Substitutions in a minibinder against a Pedobacter DUF1735 protein

The target was a DUF1735 domain-containing protein from Pedobacter.

Target sequence: MRLLQLKKNLFTKIAFMFLVAALTSSCSKDKNNVDDPRAGYPKTVTIEYKVTALSAGLTKLDIRYTNETGADTDLTDQALPFTKTVRKSVAYAESAVVSINSMLPGSAKLEIYVDGKPVASSSPSSQQYLSGIAQYAFH

Starting binder sequence: DDEDDDDEIFYKILKKFLKFFQKKTNSPGLEPMIKEIAQQYKDIVKKNPLTPKQMLKLIKHLFWFIAKFLKKQ

Predicted structure:
Amino acid sequence: MRLLQLKKNLFTKIAFMFLVAALTSSCSKDKNNVDDPRAGYPKTVTIEYKVTALSAGLTKLDIRYTNETGADTDLTDQALPFTKTVRKSVAYAESAVVSINSMLPGSAKLEIYVDGKPVASSSPSSQQYLSGIAQYAFH
Amino acid sequence: DDEDDDDEIFYKILKKFLKFFQKKTNSPGLEPMIKEIAQQYKDIVKKNPLTPKQMLKLIKHLFWFIAKFLKKQ
């Protein structure tokens, strides 16, 4: 087994443990509304992801977004501007997420629309390695 | 925001993990990017009250960022 692969497994286990601990701490202060937010779920929605360049030299990057199955789709060297529409049934507490990664500098805007309404956005910027994420949680 | 103790705890844990990751990869140029990702995750958690399932989705994207950085090593 290569040393890099061992490092990835160790980081994954450590990251998982940290995130489990954080989730446990957050459970005692659940900010979800108690007005039965599960009412009306599952429901079918149209989710739109948009990624646009905010800097002149940023023409492509890697994109990961939540697809119609609830899993993630990975795109490599995707040209900007990018838009993707998925139609899916969403459960209560499901998330729609779009992320970008580039080993180049730049700025971009990430947007999520649900049934035509803007629900999340992010405008990451970097002088070295542009990375960013936007997320909307159904509630 | 002063009311966001849970958000601050999550952010502190994420920052410590990402600093550990940067140290293990011996990639000093990655520290500003790691801090930016940690800040973006903090902003998400602060803006959207998240359940464990919602946090797991964010974790899967964190693994994606980590994998991209490790490919470049």

All structures and effects on binding described here were computed from a model of the interface, and none was measured.

Round 1 tried F10L/L58Q. Binder F10, in helix 1, had no consistent target contact, while L58, in helix 3, packed against target Q135. The pair was computed to be strongly unfavorable. Q58 only grazed target I133 and Q135, and the binder shifted. Despite a new salt bridge from binder K60 to target D72, helix 2 lost contacts with target S131 and I133. Position 58 may need a nonpolar side chain to seat the helices, although F10L could have contributed.

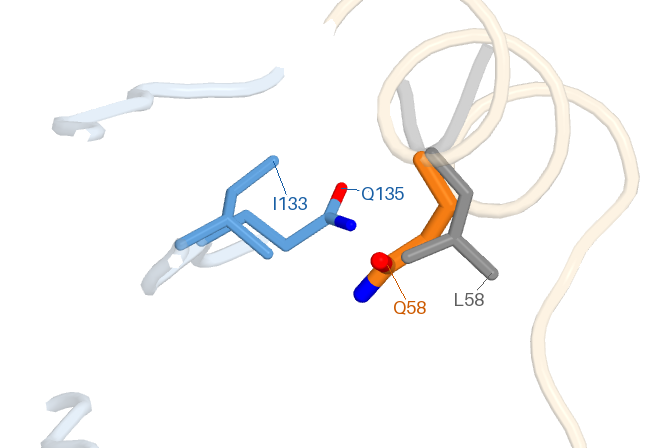
L58Q near target I133 and Q135, with the old binder overlaid on the new pose, the old side chain in gray, the new one in orange and target residues in blue. The close-ups each come from a single predicted structure, whose polar contacts are dashed; the discussion ignores those that don't recur across predictions.

Round 2 applied F17L/F69V to the starting design. Binder F17 rested on target F11 and I14, and binder F69 brushed target M103. Computed binding was essentially unchanged, and the pair was not kept. L17 lay against target I14 and F18, while V69 made no lasting contact, suggesting that neither aromatic ring was essential here.

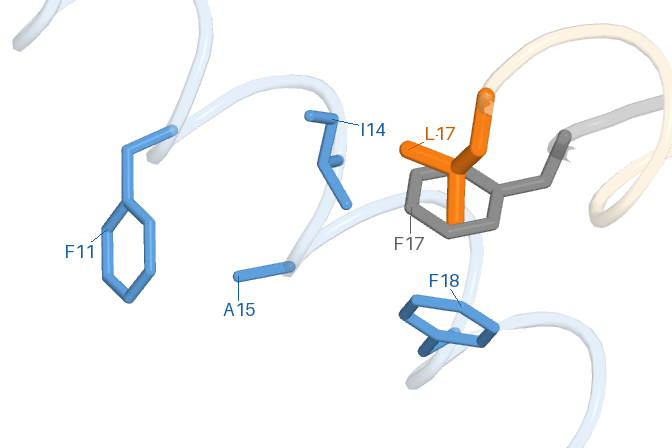
F17L with target F11, I14, A15 and F18.

Round 3 tested I13M/T51S. Binder I13 leaned on target F18, and T51, in a binder loop, lightly touched target N32 and A93. The variant was predicted to bind about as well as the start, which remained the best design so far. M13 reached target A21 as well as F18, and S51 stayed just within reach of target A93. The added nonpolar contact brought no evident benefit.

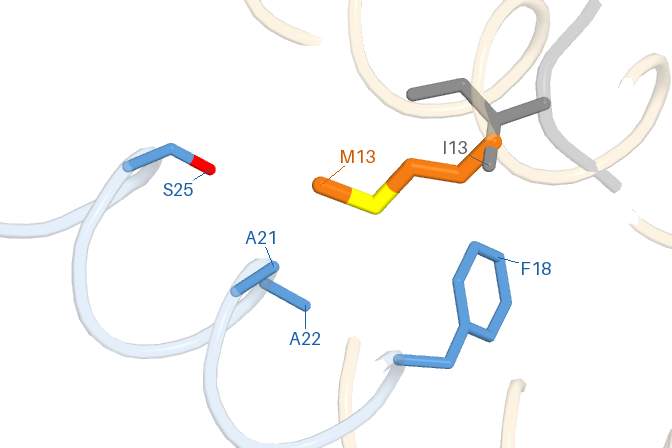
I13M with target F18, A21, A22 and S25.

Round 4 introduced M33S/F65Q. Binder M33, in helix 2, grazed target S131, while F65, in helix 3, covered target strand residues S99, S131, G132 and I133. Computed binding went up, and both substitutions were carried forward. S33 packed against target Y129 and hydrogen bonded to its backbone. Q65 formed hydrogen bonds to the backbone of target I100 and G132, plus a backbone hydrogen bond with N101. Binder P32 and I37 also gained packing on target Q128 and G132, respectively. Small residues such as serine and glycine can leave a strand's backbone accessible, which may suit an amide better than a phenyl ring, but neither substitution was tested alone.

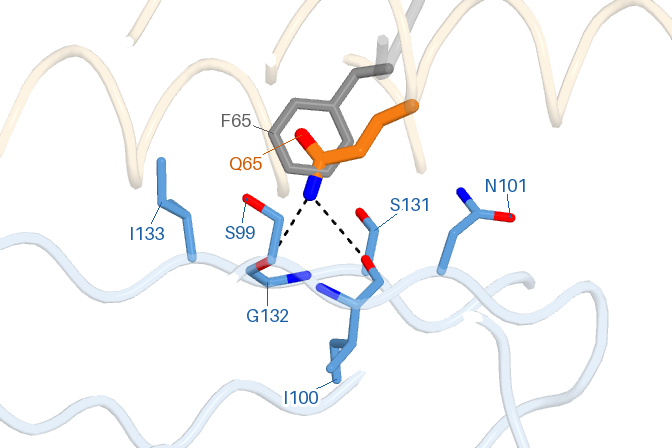
F65Q with target S99, I100, N101 and S131 to I133.

Round 5 made E36I/N48Q in this new design. Binder E36 packed against and hydrogen bonded to target S126, and binder N48 had a marginal contact with target Q135. The pair was predicted to destabilize the complex and was dropped. I36 still touched target S126 but could not supply the hydrogen bond, and Q48 only skimmed target A137. The missing bond was a plausible cause, along with lost packing between binder I37 and target G132.

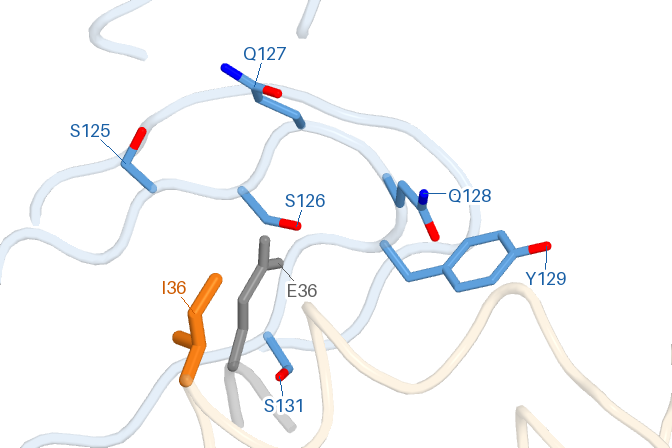
E36I with target S125 to Y129 and S131.

Round 6 tried F10I/S33W. In the best design so far, binder F10 lay on target F18, and binder S33 bonded to the backbone of target Y129. The change was computed to be neutral and was not adopted. I10 had no persistent contact, whereas W33 packed on target Y129 and S131 and hydrogen bonded to the latter. Position 33 apparently had room for a large side chain, whose new contacts may have offset those lost.

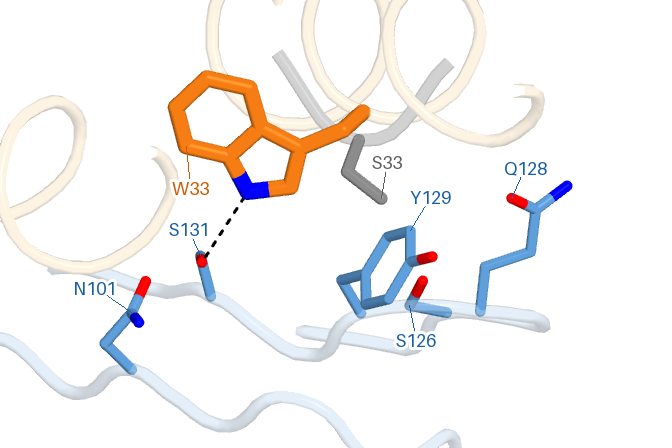
S33W with target N101, S126, Q128, Y129 and S131.

Round 7 tested D6V/Q40F. Binder D6 touched target S25, and Q40, in binder helix 2, hydrogen bonded to the backbone of target S131 and I133. Computed binding went down sharply. V6 retained the contact with target S25, and F40 settled against target P124 and G132. A phenyl ring cannot replace an amide's hydrogen bonds, so position 40 was the likelier source of the loss.

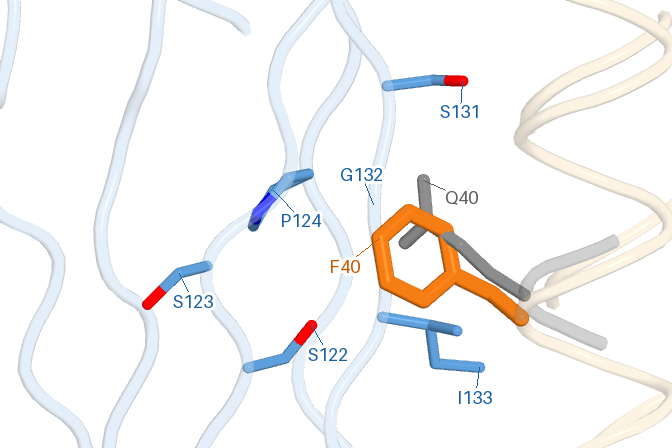
Q40F with target S122 to P124 and S131 to I133.

Round 8 paired F17L/I59V. Binder F17 now packed against target L10 and I14, and binder I59 against target F18. Predicted binding held level, and the best design so far stayed in place. Neither smaller residue kept a regular target contact, which suggested that these nonpolar contacts near the target's N-terminus contributed little.

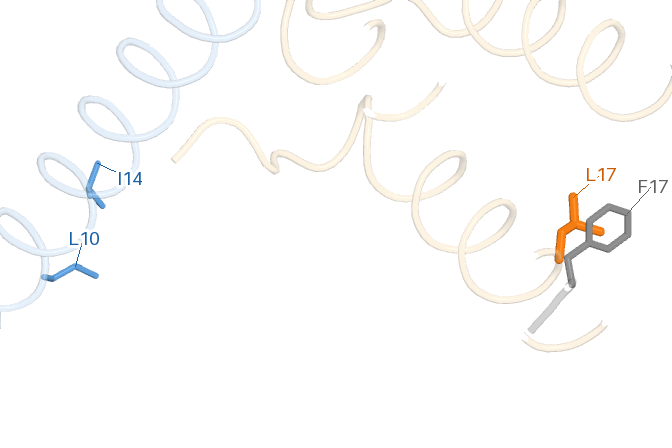
F17L with target L10 and I14.

Round 9 introduced Q40L/K72V. Binder Q40 bonded to the target backbone at S131 and I133, while binder K72 rested on target M103. The variant was predicted to bind more weakly. V72 still met target M103, but L40 made only glancing contacts with the surrounding target surface. Leucine is close to glutamine in size, so the result pointed toward the loss of hydrogen bonding.

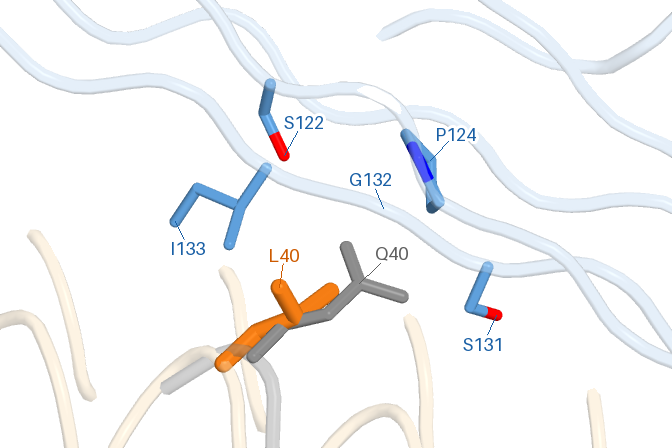
Q40L with target S122, P124 and S131 to I133.

Round 10 tried D6T/E36T. Binder D6 lay against target S25, and binder E36 hydrogen bonded to target S126. The pair was computed to be unfavorable. T6 packed on target T24 and S25, while T36 scarcely reached target S125, and binder I37 again came away from target G132. Threonine is polar but was probably too short to bond to target S126, in keeping with the reading of round 5.

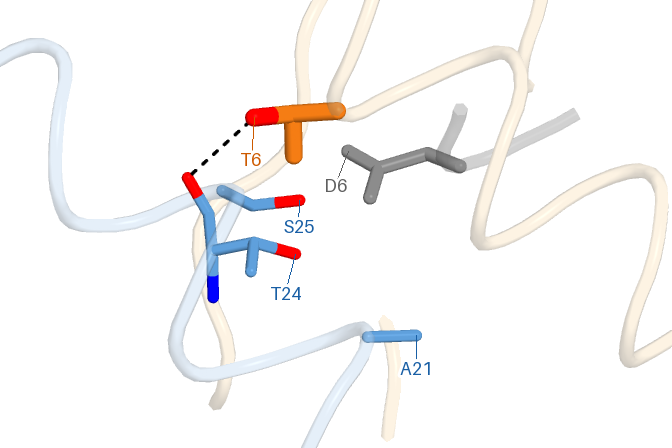
D6T with target A21, T24 and S25.

Round 11 tested L50I/K72L. Binder loop residue L50 grazed target Q135, and binder K72 packed against target M103. Computed binding hardly moved, and neither substitution was retained. Neither I50 nor L72 held a steady contact. The packing at position 72 therefore seemed dispensable, which strengthened the case against Q40L in round 9.

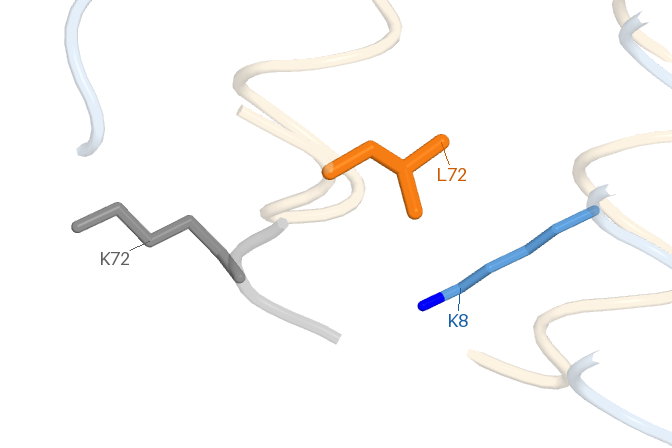
K72L with target K8, the old binder overlaid on the new pose.

Round 12 made I44Q/L58I. Binder I44 sat on target I133 and Q135, and binder L58 also touched Q135. The substitutions were predicted to destabilize the complex. Q44 gained a hydrogen bond to the backbone of target Q135 but gave up the isoleucine's packing, while I58 contacted target I133 and Q135. Farther along helix 2, binder S33 and I37 lost packing on target Y129 and G132. The new bond may not have repaid the lost nonpolar fit, though a role for L58I could not be excluded.

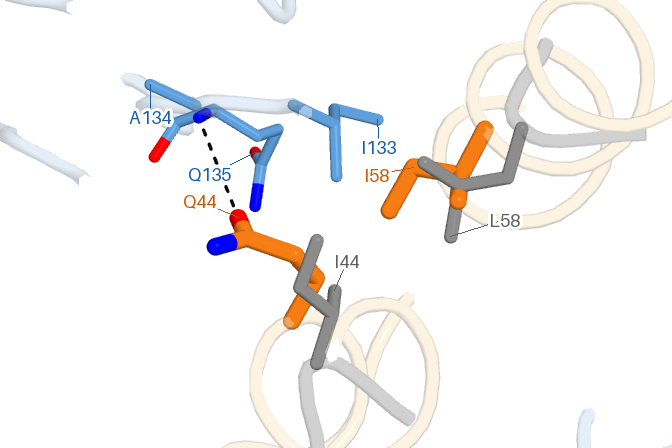
I44Q/L58I with target I133, A134 and Q135.

Round 13 tried I37V/L70V. Binder I37 packed against target S131 and G132, and binder L70 had no regular partner on the target. The pair was computed to be neutral and was set aside. V37 kept only target S131, and V70 remained out of contact. Losing the packing on target G132 was thus probably insufficient to explain the earlier declines in which it had also disappeared.

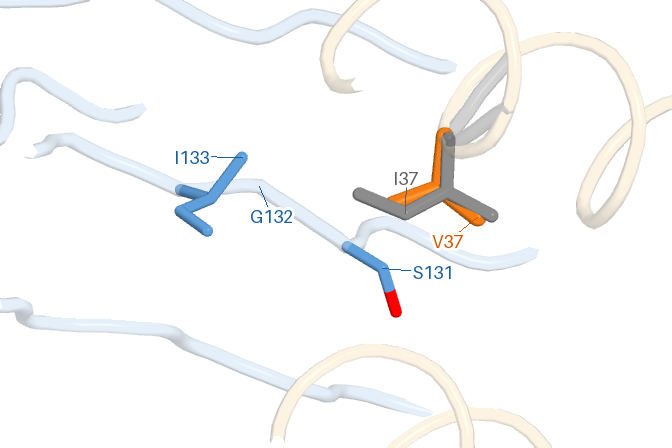
I37V with target S131, G132 and I133.

Round 14 introduced Q40N/I44H. Binder Q40 bonded to the backbone of target S131 and I133, and binder I44 covered target I133 and Q135. This variant was predicted to bind far more weakly. N40 merely brushed target S131 and G132. H44 packed on and hydrogen bonded to target Q135 but no longer covered I133. Asparagine's amide apparently fell short of the backbone, and the loss of nonpolar packing at position 44 may have added to the cost.

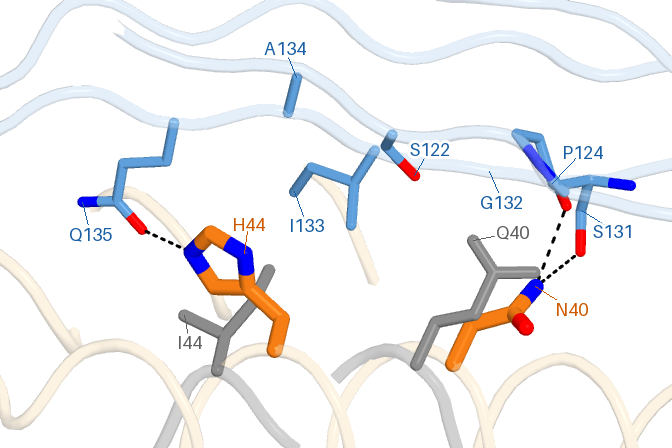
Q40N/I44H with target S122, P124 and S131 to Q135.

Round 15 tested G29K/P32I, early in binder helix 2. G29 lightly touched target Q128 and Y129, and binder P32 packed against Q128. The pair was predicted to stabilize the complex and became the best design so far. K29 packed on both target loop residues, I32 kept the contact with target Q128, and binder K68 gained a hydrogen bond to target T76. Lysine offered contact surface that glycine lacked, and replacing glycine and proline may have steadied the helix, but the individual effects were not separated.

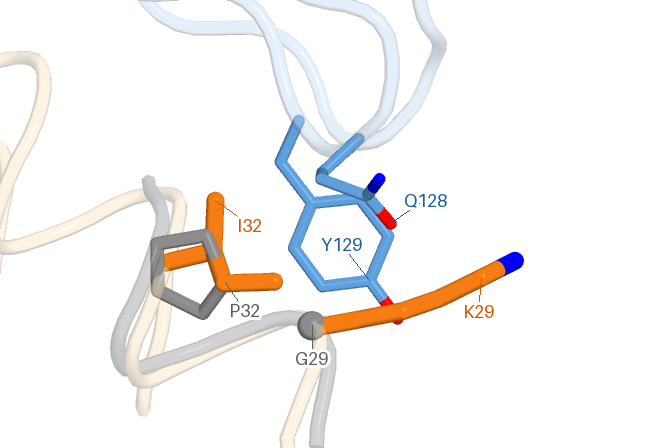
G29K/P32I with target Q128 and Y129.

Round 16 applied F20E/M55L to that design, in which neither binder residue had a consistent target contact. Computed binding stayed about the same, and the pair was not kept. E20 grazed target L6 and L10, L55 grazed target F18 and A22, and binder F17 gained packing on target L10. Contacts with this N-terminal stretch again seemed to matter little.

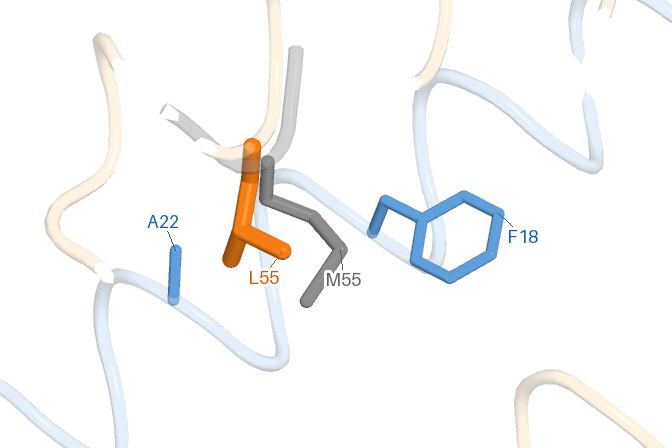
M55L with target F18 and A22, the old binder overlaid on the new pose.

The best design overall came from round 15 and carried G29K/P32I/M33S/F65Q. It was predicted to bind far more tightly than the start, and its interface was modelled with confidence.

Final binder sequence: DDEDDDDEIFYKILKKFLKFFQKKTNSPKLEISIKEIAQQYKDIVKKNPLTPKQMLKLIKHLFWQIAKFLKKQ

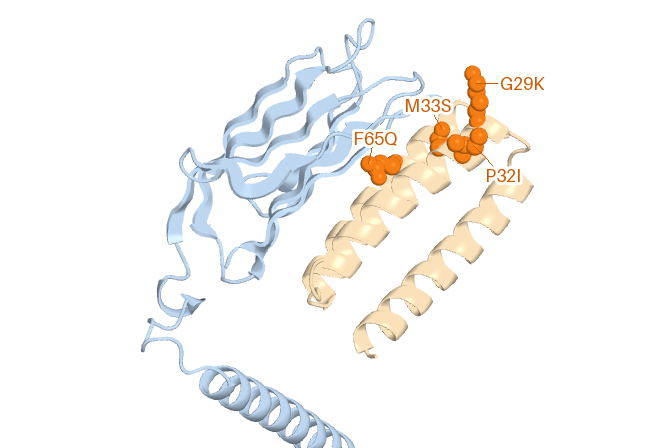
The whole final complex, with the target in pale blue, the binder in pale orange and the side chains that differ from the start as orange spheres.

Taken together, the predictions favored a binder that laid helices 2 and 3 across the target's strands and reached their backbone with polar side chains. The clearest preference was for glutamine at binder position 40, bonded to target S131 and I133. Glutamate at binder position 36 was favored for reaching target S126, and the nonpolar binder residues I44 and L58 for packing around target I133 and Q135. The computed gains came in pairs: binder S33 with Q65, which added hydrogen bonds to the target backbone, and binder K29 with I32, against the target loop at Q128 and Y129.

Other contacts were present in the model but never varied. Binder K57 and K68 formed salt bridges with target D72 and D62, respectively, and binder H61 hydrogen bonded to target D72 and S99. Binder W64 spanned target D62 to R64 and S99 to N101, while binder Y41 packed on target I133.

The predictions disfavored variants with nonpolar or shorter side chains at binder positions 36 and 40, or polar ones at 44 and 58, although each was tested alongside another substitution. Changing the nonpolar contacts with the target's N-terminal stretch offered no computed gain.